# An antibody Fv against a Paucidesulfovibrio anti-sigma factor antagonist

This site poses a problem of mixed chemistry. Its mostly helical surface sets leucine, methionine and small residues beside positively charged arginines, so a binder has to cover nonpolar ground while accommodating the charges next to it.

The target is an anti-sigma factor antagonist from Paucidesulfovibrio, possibly a single domain of it: MEFTVLEDTDGLRRVVLSGRMDAAGIKEIETAFNEAVGQSPHSVVADMGDVAFMASMGMGLLLRNARELAAQEKRLVLYRPQELVEEVMQIAGLQRLIPIEHDPDQAAARAKEA

The starting Fv is: VH: QVQLQESGPGLVKPSETLSLTCTVSGGSISIGKYHWGWIRQPPGKGLEWIGSISYSGETYYNPSLKSRVTISVDTSKNQFSLKMNSMTAADTAVYYCARSVGQFIEDDDKLYPSEFDYWGQGTLVTVSS VL: QSALTQPPSVSGAPGQRVAISCTGSSAYIGPFRLVHWYQQLPRTAPKLLIYGNNKRPSGVPDRFSGSQSGTSASLVITGLQPEDEADYFCQSFDSSVGYVVFGTGTKVTVL

Predicted complex (target, then binder):
Amino acid sequence: MEFTVLEDTDGLRRVVLSGRMDAAGIKEIETAFNEAVGQSPHSVVADMGDVAFMASMGMGLLLRNARELAAQEKRLVLYRPQELVEEVMQIAGLQRLIPIEHDPDQAAARAKEA
Amino acid sequence: QVQLQESGPGLVKPSETLSLTCTVSGGSISIGKYHWGWIRQPPGKGLEWIGSISYSGETYYNPSLKSRVTISVDTSKNQFSLKMNSMTAADTAVYYCARSVGQFIEDDDKLYPSEFDYWGQGTLVTVSS
Amino acid sequence: QSALTQPPSVSGAPGQRVAISCTGSSAYIGPFRLVHWYQQLPRTAPKLLIYGNNKRPSGVPDRFSGSQSGTSASLVITGLQPEDEADYFCQSFDSSVGYVVFGTGTKVTVL
Repeated sequence: MEFTVLEDTDGLRRVVLSGRMDAAGIKEIETAFNEAVGQSPHSVVADMGDVAFMASMGMGLLLRNARELAAQEKRLVLYRPQELVEEVMQIAGLQRLIPIEHDPDQAAARAKEA
Repeated sequence: QVQLQESGPGLVKPSETLSLTCTVSGGSISIGKYHWGWIRQPPGKGLEWIGSISYSGETYYNPSLKSRVTISVDTSKNQFSLKMNSMTAADTAVYYCARSVGQFIEDDDKLYPSEFDYWGQGTLVTVSS
Repeated sequence: QSALTQPPSVSGAPGQRVAISCTGSSAYIGPFRLVHWYQQLPRTAPKLLIYGNNKRPSGVPDRFSGSQSGTSASLVITGLQPEDEADYFCQSFDSSVGYVVFGTGTKVTVL
């Protein structure tokens, strides 16, 4: 499991996630991810196109960081999760708390909403 | 289409135990993501959640009632049940069973009860000597 | 001392707009606390009207809408009809104790 922080542009931070968001994968990135996303100076779009697997620990990481951002009046938006990963999140209702978008312009627009 | 129906006594004496059963039809109580709950409404008053049981058997109770409430499930009968000990006149109410979706709200690996999308018709329970 | 407070009653003439507020602390209403709304017609069970702040179940007319901002949520009924005369309850969740919370209820009267 790994993630890359892209250069901040237009008042927005983009991160790219790849691999398995399970207990082992989250332990690998958790501290760095909380710092880069939860403490980001901008709202964040997380590109999930290369995430192959999602479990409760992964959803927990996303929710924690979404709350940290919201406490600073910022937002986390999830961009283009794969069908099976998105299904796992929808069964748990995560899309009700964290926006999921498949259009890159809609993801950016949702991230900039107050 | 899922349907819920309460059954049980309409009259309970003070200090006795209320026992209600909810029969679910048109769907299985064992299918994931749903919680099964009990809500009551004193005549002319608002709604009070009593508690819920998840599809995996985890129970959630209103803290004010927890010491005298037990919710259980019988998957072979597609039913869930409420037992409430030590009934008083203040417990006189219409009792509803209802289904809710499970919702991931905290990072504690649990699905919690959310909105109640199907309700039984309700059954009046009067506590009187 | 419900954690979710609603006005006891609101009224409107047929065709008009009414709004029902649901107010609480950040423990009950906020970005990560979904608000749901129920309609209870006289002598009937509650019926889910709005879920997840602003979504309508199938079969609910689009004259019913919901929103959430800050520590307040709102149900709006436009084009008020005589059959909308009912009690309306908001609902949220206190994740710290697993507690489902209903609002105090609002009676809508159609004049």

Numbering runs sequentially along each chain, without an antibody numbering scheme. Binder residues carry the prefix VH or VL, and unprefixed residues belong to the target. All structures and outcomes here are predictions from a structural model, plausible but untested by experiment.

At the start, CDR-H3 spans the nonpolar patch around M59, L63 and A92 and forms salt bridges with R64, R67 and R96. CDR-L1 covers the neighbouring surface from L63 to A70, along with R96 and L97. Each variant makes one edit to the current lead and is compared with it.

## CDR-H3 beside L63

With VH I105Y, predicted binding is improved, and the variant becomes the current lead. Isoleucine and tyrosine both hydrogen-bond to R67 through their backbone, so the direct contact does not explain the gain. The differences lie elsewhere: VH K33 in CDR-H1 now meets I91, and VH Q103 adds a hydrogen bond to R96. The tyrosine may help by altering how the loop sits.

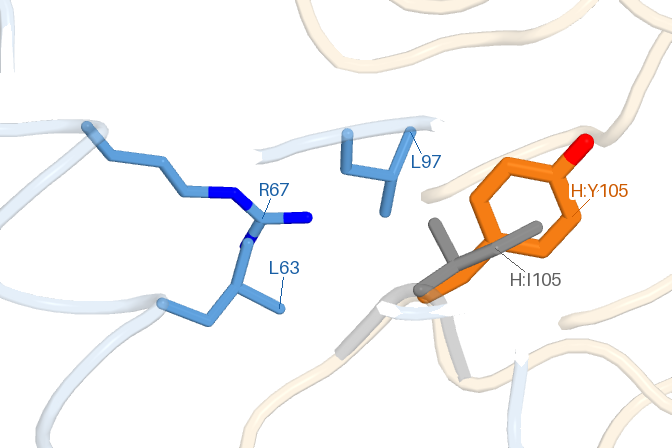
VH I105Y near L63, R67 and L97, with the old side chain in gray, the new one in orange and target residues in blue. Here and below, any dashes link polar atoms that lie close in one sampled model; the text follows the consensus of the predictions, so the two can differ.

VH F104I outperforms the current lead in silico and is carried forward along with VH Y105. The phenylalanine lies against M59, G60, L63 and A92. Isoleucine trades G60 for L94, keeps the others and preserves the backbone-to-backbone hydrogen bond with A92. A compact, branched side chain probably fits among these aliphatic residues better than a flat ring.

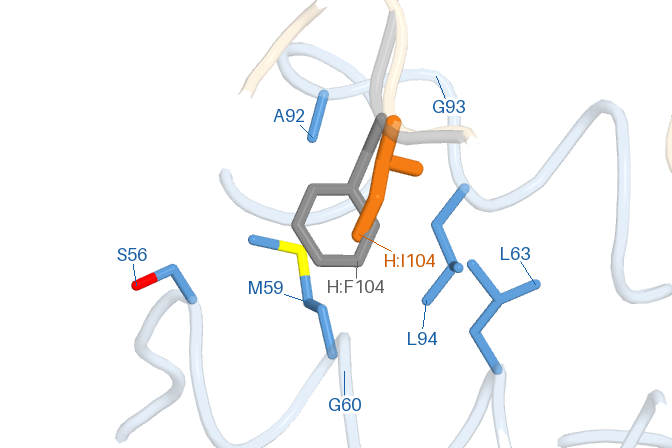
VH F104I with M59, G60, L63, A92 and L94 around it.

## VL facing R96 and L97

The framework edit VL Y51I leaves predicted binding unchanged, so the tyrosine stays. In the current lead it only grazes R96, and isoleucine does the same. The ring and hydroxyl appear to contribute little at this edge of the interface.

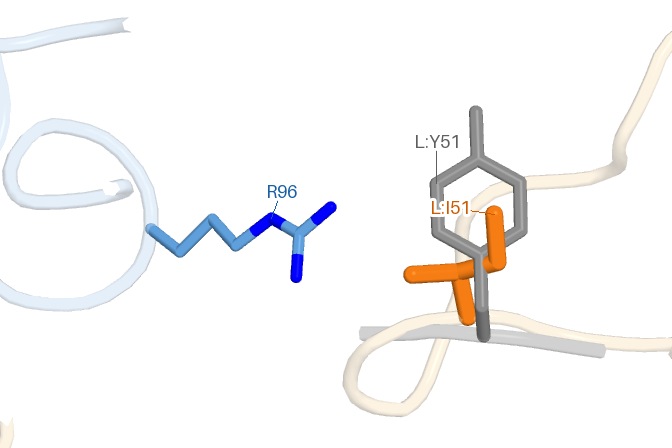
VL Y51I beside R96.

VL L34F, in CDR-L1, is predicted to bind more weakly and is set aside. Both side chains rest against R96 and L97. With phenylalanine, VL F32 also reaches L97, but VH Q103 loses its hydrogen bond to R96. The larger ring may disturb the arrangement around that arginine, although the contacts do not establish a cause.

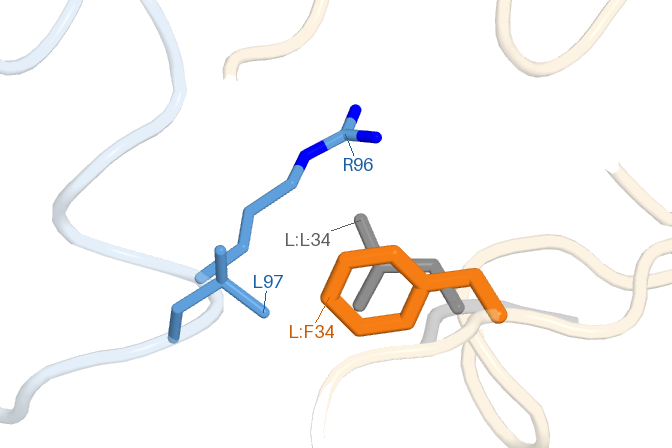
VL L34F with R96 and L97.

For VL Y51A, predicted binding is essentially the same, and the current lead stands. Alanine has only marginal contact with R96, as tyrosine does, which supports the view that this side chain matters little. VH K33 also leaves I91 without evident cost, so that contact seems dispensable.

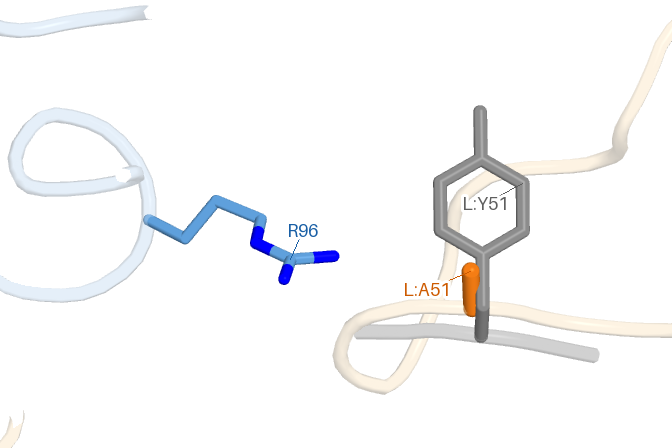
VL Y51A beside R96.

## The G60–A70 helix and the G93 loop

VH D107E performs about as well as the current lead in silico and is not adopted. Aspartate sits against G60 and forms a salt bridge with R64. The longer glutamate lies along R64 without either interaction, and the contact between VH K33 and I91 is absent. This particular salt bridge seems replaceable, at least when an acidic side chain stays near the arginine.

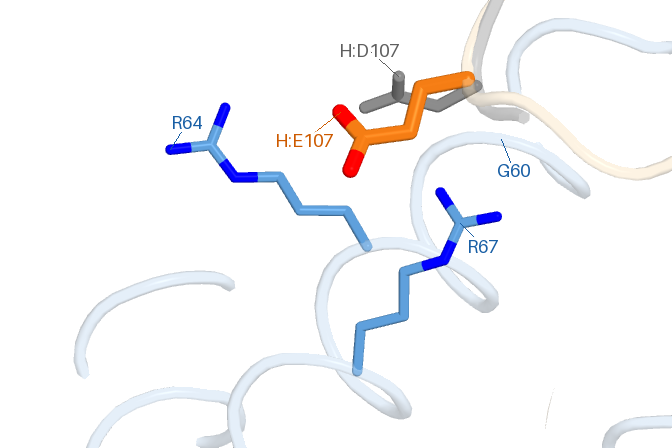
VH D107E with G60, R64 and R67.

VH Q103G sharply reduces predicted binding and is dropped. The glutamine rests on G93, hydrogen-bonds to its backbone and makes another hydrogen bond to R96. With glycine, the model finds no reliable placement for the Fv, so there are no new contacts to read. Removing the side chain plausibly takes away an anchor, and may also make CDR-H3 more flexible.

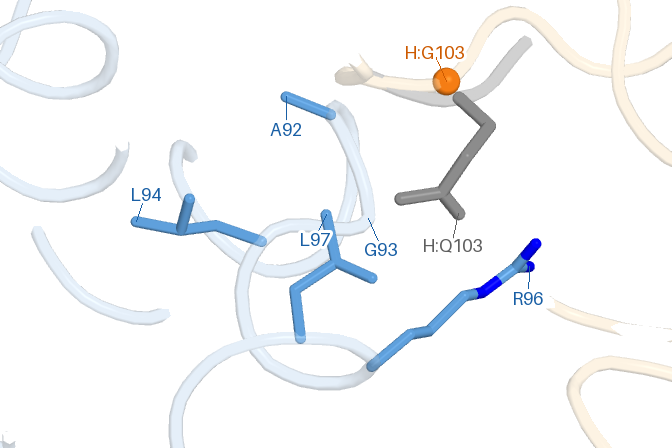
VH Q103G near A92, G93, L94 and R96.

Predicted binding holds steady with VL F32L, and the current lead keeps its phenylalanine. That CDR-L1 ring covers L63, A66, R67 and A70. Leucine retains A66 and R67, gives up L63 and A70, and reaches L97, while neighbouring VL P31 takes over at A70. The patch seems to accept either aromatic or aliphatic cover, with the loop sharing out the contacts.

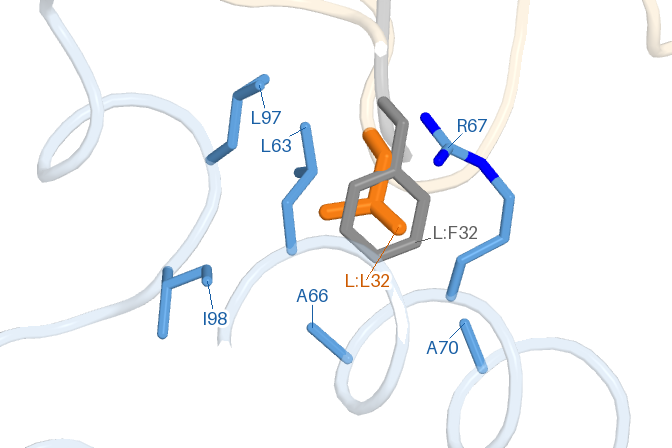
VL F32L among L63, A66, R67, A70 and L97.

## CDR-H3 along A92, G93 and R96

VH S114Q underperforms in silico by a wide margin, so the serine is kept. Both residues only brush R96. VH Y105 and VL F32 gain contact with L97, while VH K33 loses I91, a loss that is harmless in other variants. These changes do not account for so large a drop. One possibility is that the loop needs a small residue here to hold its shape.

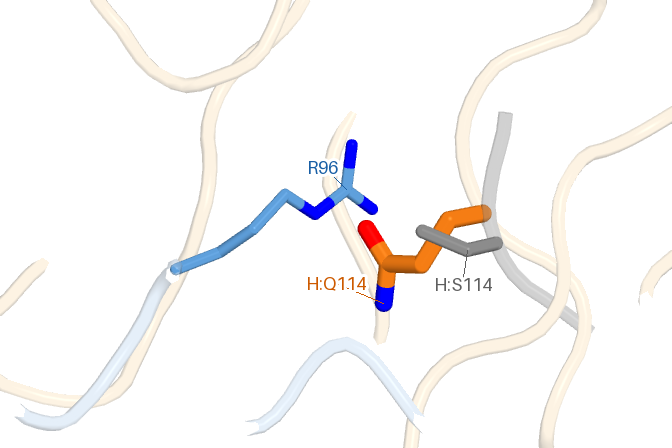
VH S114Q beside R96.

Next door, VH E115D has no clear effect on predicted binding and is not carried forward. The shorter aspartate preserves the salt bridge with R96. Around it the partners change: VH S114 hydrogen-bonds to R96 and VL Y51 settles against it, while VH Q103 loses its bond to R96 and VH K33 leaves I91. The flexible arginine can apparently pair with an acid of either length.

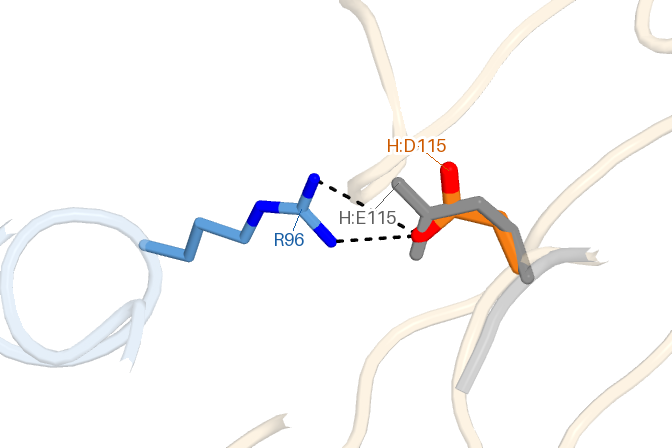
VH E115D facing R96.

VH Q103R is predicted to bind far more weakly, and the current lead is retained. The glutamine's hydrogen bonds to G93 and R96 have no identifiable replacement, because the modelled complex has no dependable arrangement. Arginine can donate hydrogen bonds, but it is longer and would bring a positive charge close to R96, both of which may make it a poor substitute.

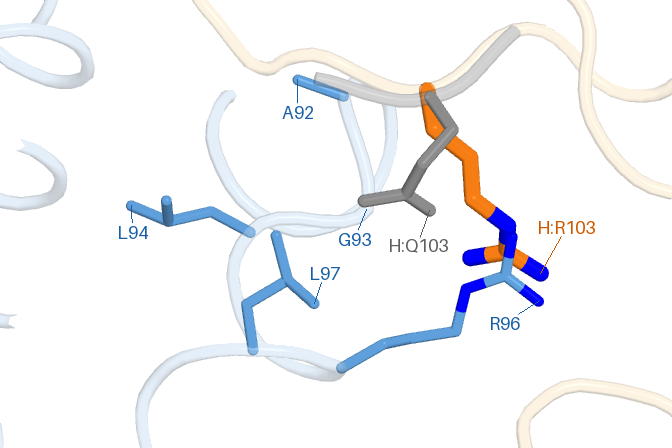
VH Q103R, laid onto the earlier design's pose, near A92, G93, L94 and R96.

With VH L111G, predicted binding is reduced, so the leucine remains. It lies against A92, whereas glycine makes no lasting contact with the target. The salt bridge between VH D107 and R64 also disappears, though VH D107E suggests that this alone need not be costly. Lost nonpolar cover over A92, perhaps together with a looser loop, is the likelier reason.

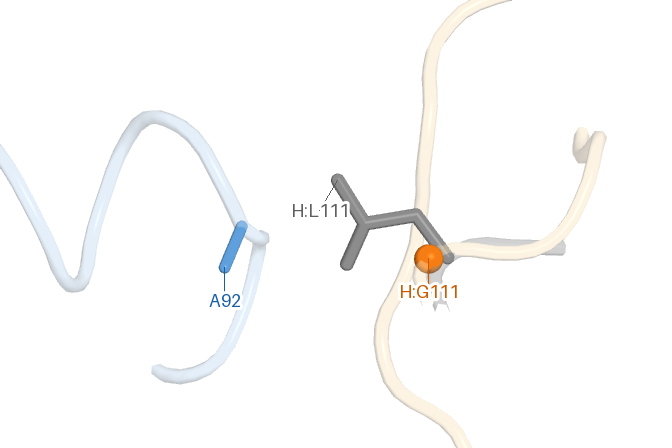
VH L111G beside A92.

VH Q103Y greatly underperforms in silico and is discarded. As with glycine and arginine, the model cannot place the Fv with confidence, so nothing can be seen to replace the contacts with G93 and R96. Removing the side chain, adding a charge and adding a ring all bring large losses. The common inference is that the position depends on glutamine's combination of moderate size and a neutral amide that both donates and accepts hydrogen bonds.

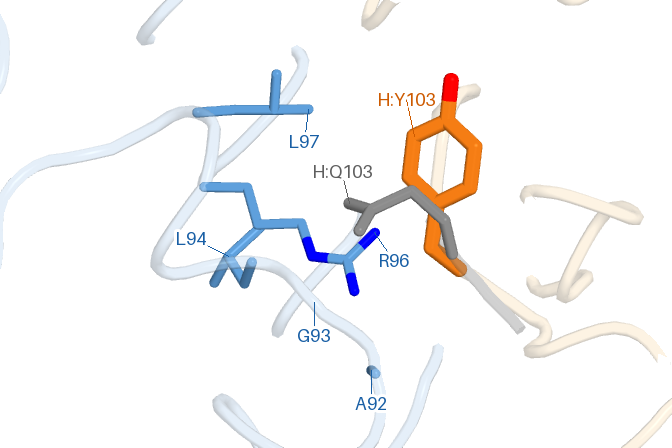
VH Q103Y near A92, G93, L94 and R96.

## CDR-H3 facing R67

VH E106D reduces predicted binding and is not kept. Glutamate forms a salt bridge with R67, while aspartate makes only glancing contact with L63 and R67. The charge is the same, but a side chain shorter by one methylene apparently cannot engage the arginine properly.

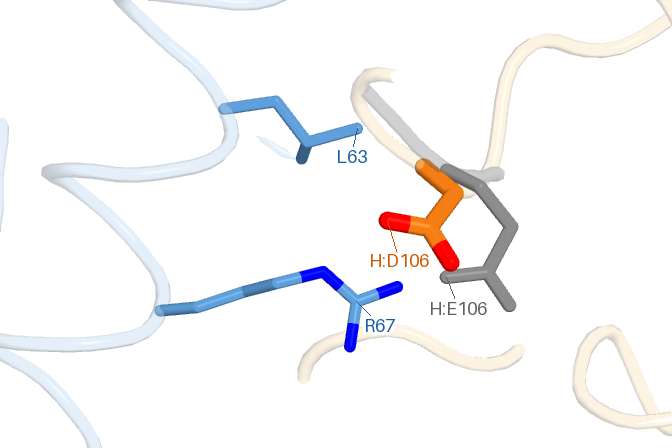
VH E106D with L63 and R67.

VH E106Y leaves predicted binding about where it is, and the glutamate stays. Tyrosine replaces the salt bridge by lying against R67, a pairing that often suits an aromatic ring and an arginine. VL Y51 gains contact with R96, and VH Q103 again loses its hydrogen bond there without evident penalty. Together with the aspartate result, this suggests that reaching R67 matters more than carrying a negative charge.

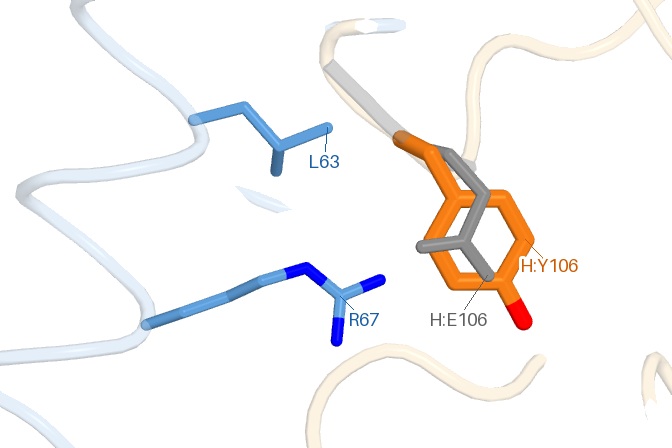
VH E106Y with L63 and R67.

## The complete interface

The best design overall carries VH I105Y and VH F104I. It is predicted to bind much more tightly than the starting Fv, and its interface is modelled with confidence.

Its sequence is: VH: QVQLQESGPGLVKPSETLSLTCTVSGGSISIGKYHWGWIRQPPGKGLEWIGSISYSGETYYNPSLKSRVTISVDTSKNQFSLKMNSMTAADTAVYYCARSVGQIYEDDDKLYPSEFDYWGQGTLVTVSS VL: QSALTQPPSVSGAPGQRVAISCTGSSAYIGPFRLVHWYQQLPRTAPKLLIYGNNKRPSGVPDRFSGSQSGTSASLVITGLQPEDEADYFCQSFDSSVGYVVFGTGTKVTVL

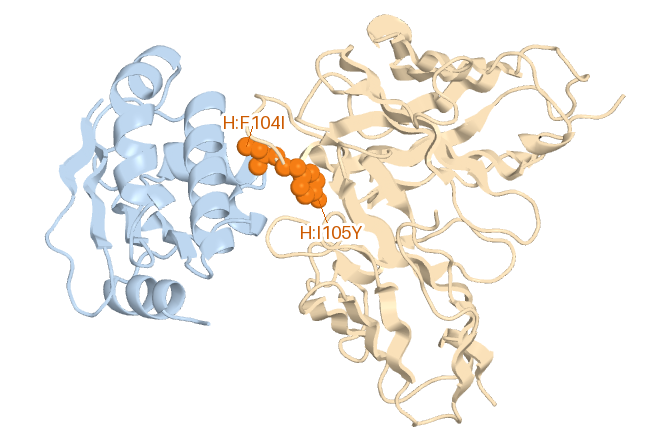
The final complex, with the target in pale blue, the binder in pale orange and the side chains that differ from the start as orange spheres.

The predictions favor a binder built around CDR-H3. VH Q103 anchors it at the G93 loop, and its bond to R96 appears optional. VH I104 supplies branched aliphatic cover for M59, L63, A92 and L94, and VH L111 adds to the cover on A92. Tyrosine is preferred to isoleucine at VH 105, probably for indirect reasons.

Among the arginines, R67 appears to want a side chain at VH 106 long enough to reach it, either glutamate or tyrosine. Either acid serves at VH 107 near R64 and at VH 115 near R96. On the light chain, VL 32 accepts phenylalanine or leucine, VL 34 prefers leucine, and VL 51 tolerates much smaller side chains.

The predictions argue most strongly against replacing VH Q103 or enlarging VH S114 to glutamine. They also disfavor shortening VH E106 to aspartate, removing the side chain of VH L111 and placing phenylalanine at VL 34.